Fitting a minibinder to a nicotinamidase-related amidase

How does a small helical protein cover a patch of aromatic and aliphatic side chains while accommodating the lysines among them? Nonpolar groups gain from being shielded from water, whereas charged groups need water or a polar partner. This is the problem posed by our target, an amidase related to nicotinamidase, from Pseudomonadota.

Target sequence: MIELLKGFPSNVVAIACHGNVSRQDYDDVLIPAVEKALQSHDKVRMLYEVAPDFTGYDAGAAWEDFKTGMVHFTKWDRIAVITDIEWIAGAVKIFGVFLPSSVRVYPLAEAAQARLWITQAP

Starting minibinder, 65 residues: SEEARQRLIRFIAENLVEMFKGAGHSDEEIYEVALDGAEEAEKTGEYAEELKEIAEEIIRILENQ

Predicted structure:
């Protein structure tokens, strides 16, 4: 399940992933939120929280939808991933090196620092 | 395992190439991305070997297409 987080500027897409994340979660929640932000902004930011109750993604299907959602990846100027899951943190750090975005990974205990960074002016 | 590690490295490299090509980037631009990633590996130390292997795999994909 993907929860849209409230209290962020319109150029920030902020979500939390809970339990199992499906293709429908991407199609119904994440992709529409990204498209809406891009209607008003040339560059957007992502705050992506992996909640403690996260269990995984649907095999194969969510990955293909994630790749489709990432078609606009050059329009992301900042990406903050909040997770205590070590393999997710490692994957994000590795991927982030090759992306044109500023990518940071925060532990759940530092979620406030992630929120501050993702909302800061350029 | 080392086999699982190598599969993950190839998976990441293949997806990066696909993403950049899908966004309209040239092979030359993707080479630059790979070189920048390898350079960053020398600066940070964290995941340095993985970053170098991914950069090398991106280059191999571009050379074999």
């Amino acid at each position: 399940m993907i929860e849209l987080l409230k209290g962020f500027p319109s150029n920030v897409v902020a979500i939390a992933c809970h339990g199992n994340v499906s293709r429908q979660d991407y199609d119904d929640v994440l992709i529409p939120a990204v498209e809406k932000a891009l209607q008003s902004h040339d560059k957007v930011r992502m705050l992506y929280e992996v909640a403690p109750d996260f269990t995984g993604y649907d095999a194969g299907a969510a990955w293909e939808d994630f790749k489709t959602g990432m078609v606009h990846f050059t329009k992301w100027d900042r990406i903050a991933v909040i997770t205590d899951i070590e393999w997710i943190a490692g994957a994000v750090k590795i991927f982030g090196v090759f992306l044109p975005s500023s990518v940071r990974v925060y532990p759940l205990a530092e979620a406030a620092q992630a929120r501050l960074w993702i909302t800061q002016a350029p | 395992s080392e086999e699982a590690r190598q599969r993950l490295i190839r998976f990441i490299a293949e997806n990066l190439v696909e993403m950049f090509k899908g966004a309209g980037h040239s092979d030359e631009e993707i080479y630059e991305v790979a070189l920048d990633g390898a350079e960053e590996a020398e600066k940070t130390g964290e995941y340095a070997e993985e970053l170098k292997e991914i950069a090398e795999e991106i280059i191999r994909i571009l050379e074999n297409q």

Every structure and outcome here is computed, and none has been confirmed by experiment. Each design is compared with the reference, the best design so far, beginning with the starting sequence.

With leucine in place of Ala55, in helix 3, is the binder predicted to retain less affinity than the reference?

Prediction: Yes, far less. Ala55 only grazes the target's Phe98, and with leucine the binder has no reliable placement. A light contact need not mean spare room, and the larger side chain probably crowds its surroundings.

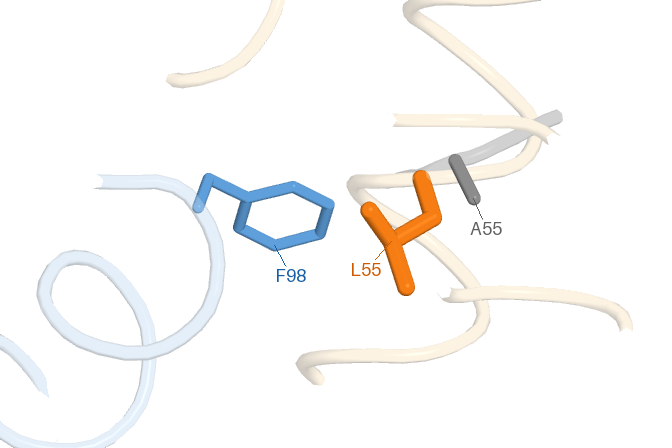
Leucine (orange) in place of Ala55 (gray), overlaid on the reference pose, with target Phe98 in blue. Only one of the repeated predictions is pictured each time, with dashes for its possible hydrogen bonds; the text goes by what most predictions agree on, which may be fewer bonds.

Is the design with alanine in place of Gly37, in helix 2, expected to be a stronger binder than the reference?

Prediction: No, weaker. Gly37 brushes target Val97 and Phe98, and adding just a methyl group leaves the binding arrangement uncertain. Having no side chain here may let the helix approach closely.

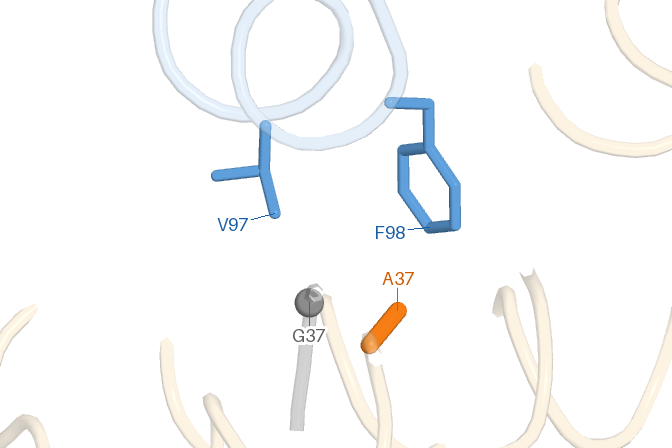
Alanine in place of Gly37, with target Val97 and Phe98.

How does proline in place of Ala34, in helix 2, affect the binder's modelled binding strength?

Prediction: It decreases. Ala34's faint contact with target Phe98 disappears, and the binder's Ile58 also loses its packing against that ring. Proline lacks the backbone NH used in helical hydrogen bonds, so it may distort the helix and shift nearby residues.

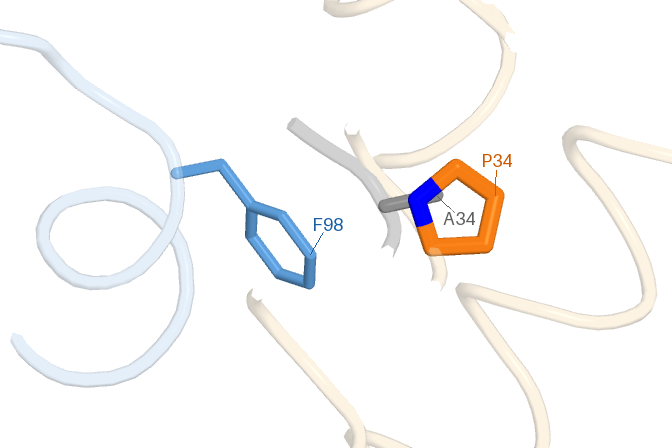
Proline in place of Ala34, with target Phe98.

True or false: a binder with glutamine in place of the same Ala34 is predicted to outperform the reference.

Prediction: False, it falls far short. Where alanine lies lightly against target Phe98, glutamine gives no dependable model of the complex. Both substitutions suggest that this position suits a small residue that favors a helix.

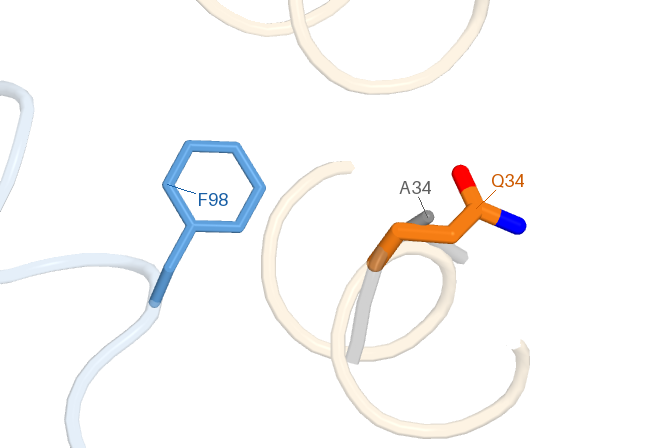
Glutamine in place of Ala34, with target Phe98.

With isoleucine in place of Leu16, in helix 1, is the binder expected to hold the target less or more avidly?

Prediction: About equally avidly. Both isomers rest against target Phe95 and Phe98, so either nonpolar shape seems to serve. The binder's Asn15 gains a contact with target Phe95 without evident benefit, and the reference keeps leucine.

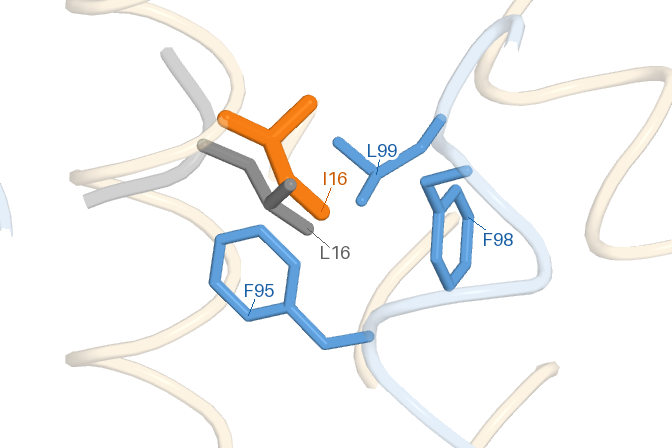
Isoleucine in place of Leu16, with target Phe95, Phe98 and Leu99.

Would tryptophan in place of both the binder's Gly37, in helix 2, and Tyr47, in the following loop, disrupt modelled binding?

Prediction: Yes, severely. In the reference, Gly37 skims target Val97 and Phe98, while Tyr47 lies across target Gly90, Lys93 and Ile94. The new design cannot be placed with confidence. Crowding at position 37 would fit the alanine result, but the two substitutions cannot be separated here.

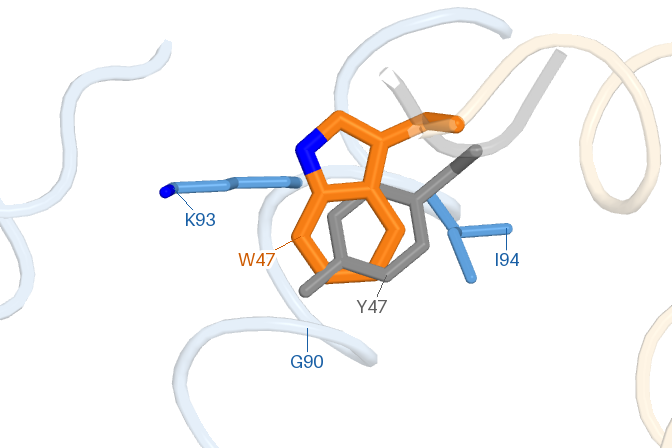
Tryptophan in place of Tyr47, overlaid on the reference pose, with target Gly90, Lys93 and Ile94.

Does leucine in place of Tyr47, on its own, leave the binder with less predicted affinity?

Prediction: Yes, less. Without tyrosine spanning target Gly90, Lys93 and Ile94, no trustworthy pose emerges. Glycine leaves a shallow spot on a helix, which a flat ring may cover better than branched leucine can.

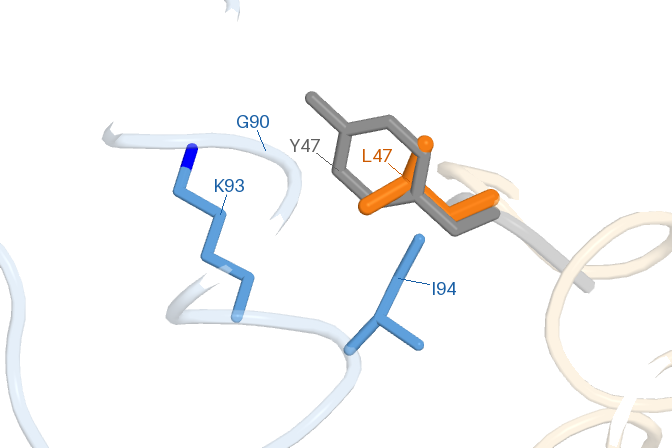
Leucine in place of Tyr47, with target Gly90, Lys93 and Ile94.

Does leucine in place of Phe20, in helix 1, make a stronger predicted binder than the reference?

Prediction: No, weaker. Both side chains meet target Phe73, so the contacts alone do not explain the loss. An aromatic ring may simply fill this space more completely.

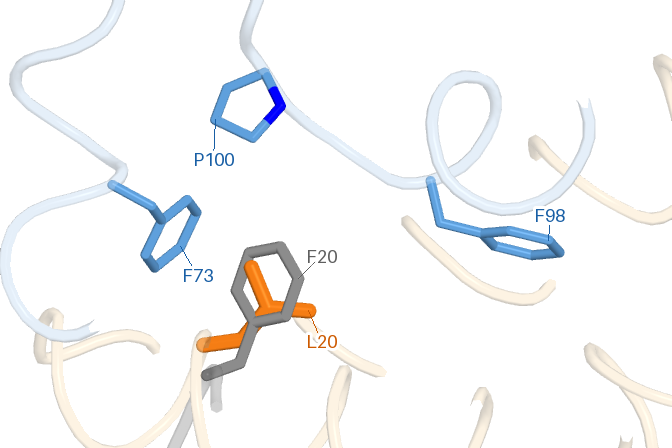
Leucine in place of Phe20, with target Phe73, Phe98 and Pro100.

What does glycine in place of Ala23, late in the binder's helix 1, do to computed binding strength?

Prediction: It decreases. Alanine's contact with target Phe73 is lost, as is the salt bridge from binder Glu18 to target Lys67. Glycine removes a methyl group and makes helices less stable, which could account for both losses.

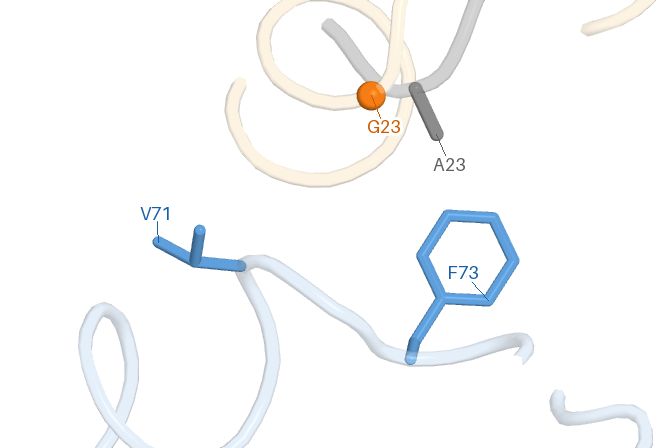
Glycine in place of Ala23, with target Val71 and Phe73.

True or false: a binder with aspartate in place of Leu16, in helix 1, is expected to outperform the reference.

Prediction: False, it underperforms by a wide margin. Leucine nestles against target Phe95 and Phe98, whereas the aspartate design finds no convincing fit. Since isoleucine is tolerated, the likely cost is burying a charge against nonpolar rings.

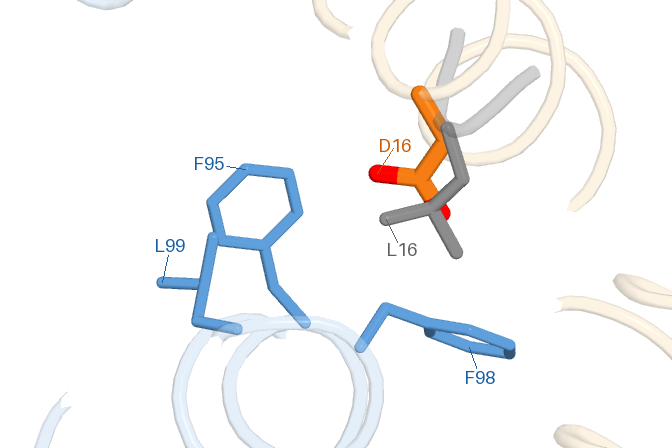
Aspartate in place of Leu16, with target Phe95, Phe98 and Leu99.

With glutamine in place of Asn15 in helix 1 and lysine in place of Glu40 in helix 2, is the design predicted to bind less or more avidly?

Prediction: More avidly. Gln15 keeps asparagine's packing and hydrogen bond with target Trp63 and, being one methylene longer, adds a hydrogen bond to target Lys67. Lys40 leans on target Val97 as glutamate does, despite the reversed charge. Either substitution could be responsible, and both enter the new reference.

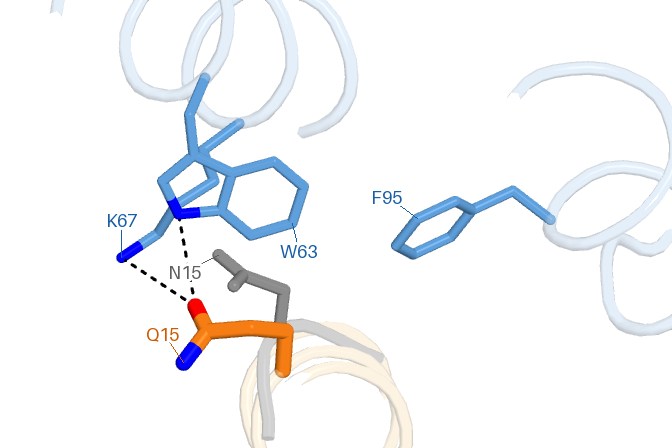
Glutamine in place of Asn15, with target Trp63, Lys67 and Phe95.

With phenylalanine in place of Leu51, in helix 3, does the binder retain less computed affinity than this new reference?

Prediction: Yes, much less. Leu51 fits among target Ile94, Val97 and Phe98, and with phenylalanine the binder's position becomes uncertain. The rigid ring is probably too large for that space.

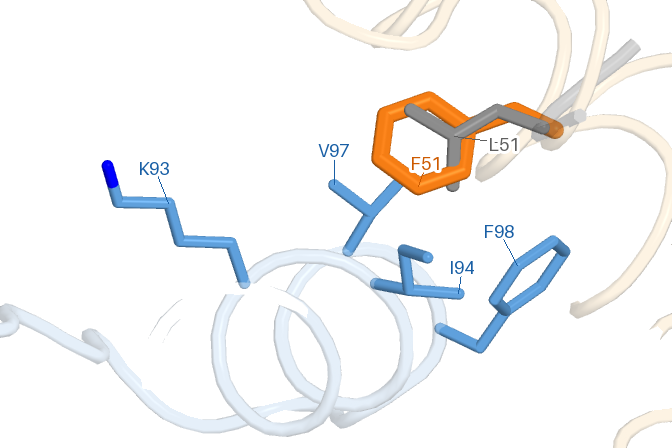
Phenylalanine in place of Leu51, with target Lys93, Ile94, Val97 and Phe98.

Is the design with phenylalanine in place of His25, in the loop after helix 1, modelled as a stronger binder?

Prediction: Yes, stronger. Histidine scarcely reaches target Thr74, while phenylalanine settles against it. A larger, less polar ring plausibly suits the threonine's methyl group better. Phe25 joins the reference.

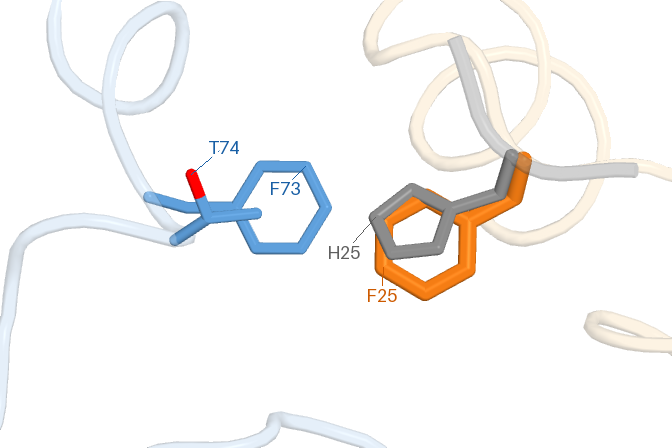
Phenylalanine in place of His25, with target Phe73 and Thr74.

What is the impact of tryptophan in place of Gln15, in the binder's helix 1, on predicted binding strength?

Prediction: It decreases sharply. In the current reference, Gln15 touches and hydrogen-bonds to target Trp63. Tryptophan spreads over target Trp63, Phe66, Lys67 and Phe95 but loses that bond, and binder Glu46 stops packing against target Lys93. Despite its wider reach, the bulky ring may unseat the binder.

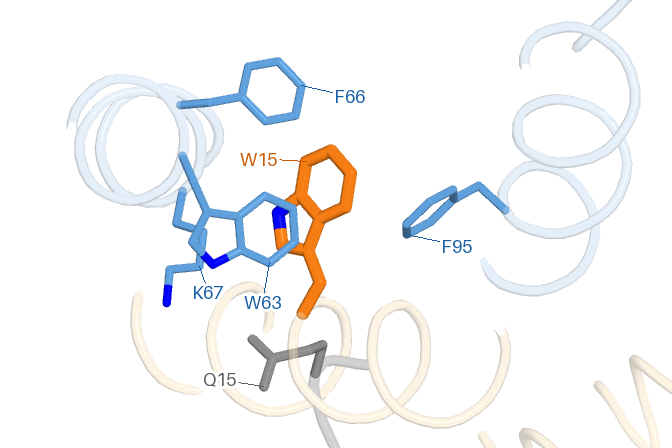
Tryptophan in place of Gln15, with target Trp63, Phe66, Lys67 and Phe95.

Would glutamate in place of Gly37, in the binder's helix 2, be expected to disrupt binding?

Prediction: Yes, greatly. Glycine's close pass by target Val97 and Phe98 gives way to an unresolved binding arrangement. As alanine also fares poorly, lack of room is the simplest inference, with charge perhaps adding to the cost.

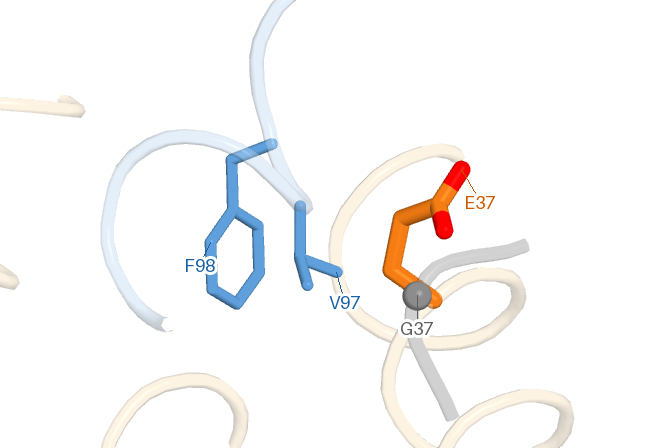
Glutamate in place of Gly37, with target Val97 and Phe98.

With glutamine in place of loop residue Tyr47 and glutamate in place of Ala55 in helix 3, does the binder retain less predicted affinity?

Prediction: Yes, far less. Of tyrosine's target partners, Gln47 keeps only Ile94. Ala55 rests on target Phe98 in this reference, but Glu55 makes no lasting contact. Packing also disappears between binder Glu46 and target Lys93, and between binder Ile58 and target Phe98. Both substitutions bring polar groups to largely nonpolar contacts, so either may contribute.

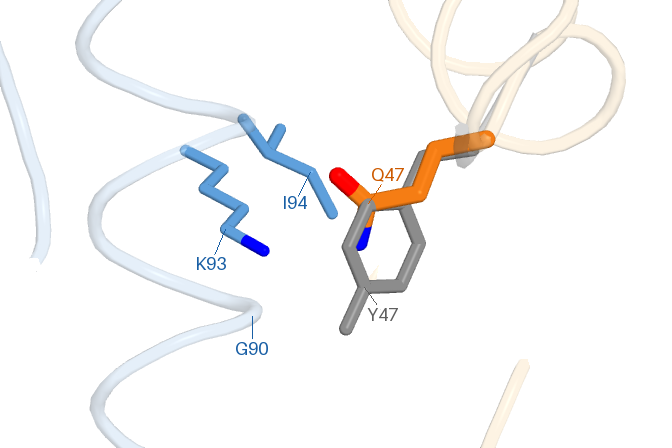
Glutamine in place of Tyr47, with target Gly90, Lys93 and Ile94.

Is the design with tyrosine in place of Phe20, in helix 1, predicted to be a stronger binder than the reference?

Prediction: Yes, stronger. The ring stays against target Phe73, and a hydrogen bond forms to the backbone of target Phe98. The added hydroxyl appears to gain a polar partner without sacrificing aromatic packing. Tyr20 is carried forward.

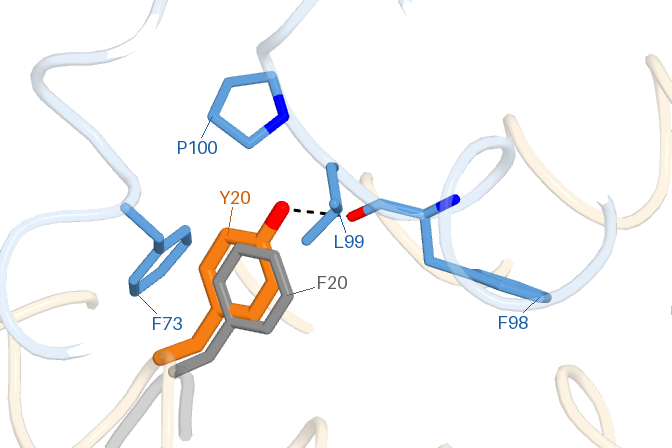
Tyrosine in place of Phe20, with target Phe73, Phe98, Leu99 and Pro100.

How do phenylalanine in place of Gln15 in helix 1 and serine in place of Asp27 in helix 2 change the binder's computed binding strength?

Prediction: It decreases. Gln15 now touches target Trp63 without a hydrogen bond, and Phe15 trades that contact for target Lys67 and Phe95. Neither residue at position 27 steadily meets the target. The loss echoes tryptophan at position 15, although an indirect effect of serine cannot be excluded.

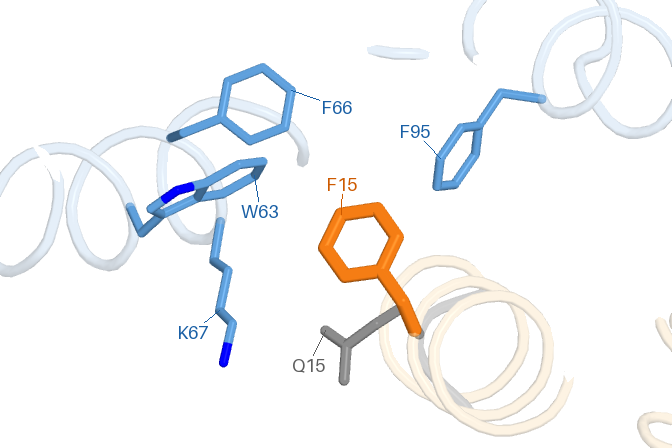
Phenylalanine in place of Gln15, with target Trp63, Phe66, Lys67 and Phe95.

The best design overall carries Gln15, Tyr20, Phe25 and Lys40. It is predicted to bind far better than the starting design, with a confidently modelled interface.

Final sequence: SEEARQRLIRFIAEQLVEMYKGAGFSDEEIYEVALDGAEKAEKTGEYAEELKEIAEEIIRILENQ

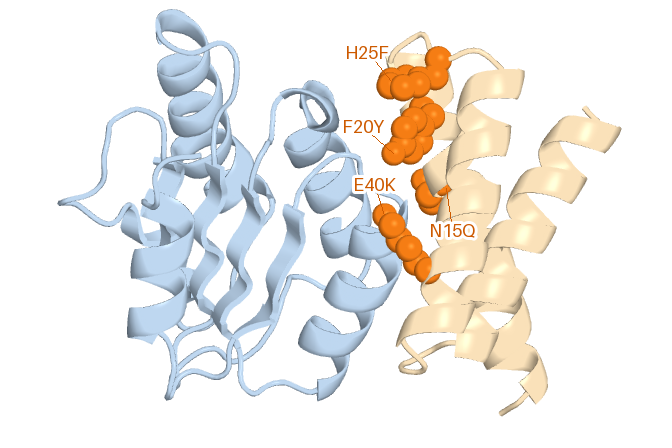
The whole final complex, with the target pale blue, the binder pale orange and side chains that differ from the start as orange spheres.

What, then, does this target want? The predictions favor a close nonpolar fit around its Ile94, Phe95, Val97 and Phe98, supplied by binder Ile12, Leu16, Val33, Leu51, Ile54 and Ile58, with isoleucine equally acceptable at 16. They favor binder rings at three further positions: Tyr47 across target Gly90, Lys93 and Ile94, Phe25 against target Thr74, and Tyr20 beside target Phe73, bonding to the target's backbone. Binder Met19 and Ala23 also help cover that phenylalanine.

Near target Trp63, the models favor binder Phe11 and an amide at 15, with glutamine's advantage seen only alongside Lys40. Binder Glu18 and Glu46 pair with target Lys67 and Lys93. The predictions argue against replacing the binder's small Ala34, Gly37 and Ala55, and against charge at 16, leucine at 20 or 47, glycine at 23 and bulky rings at 15 or 51.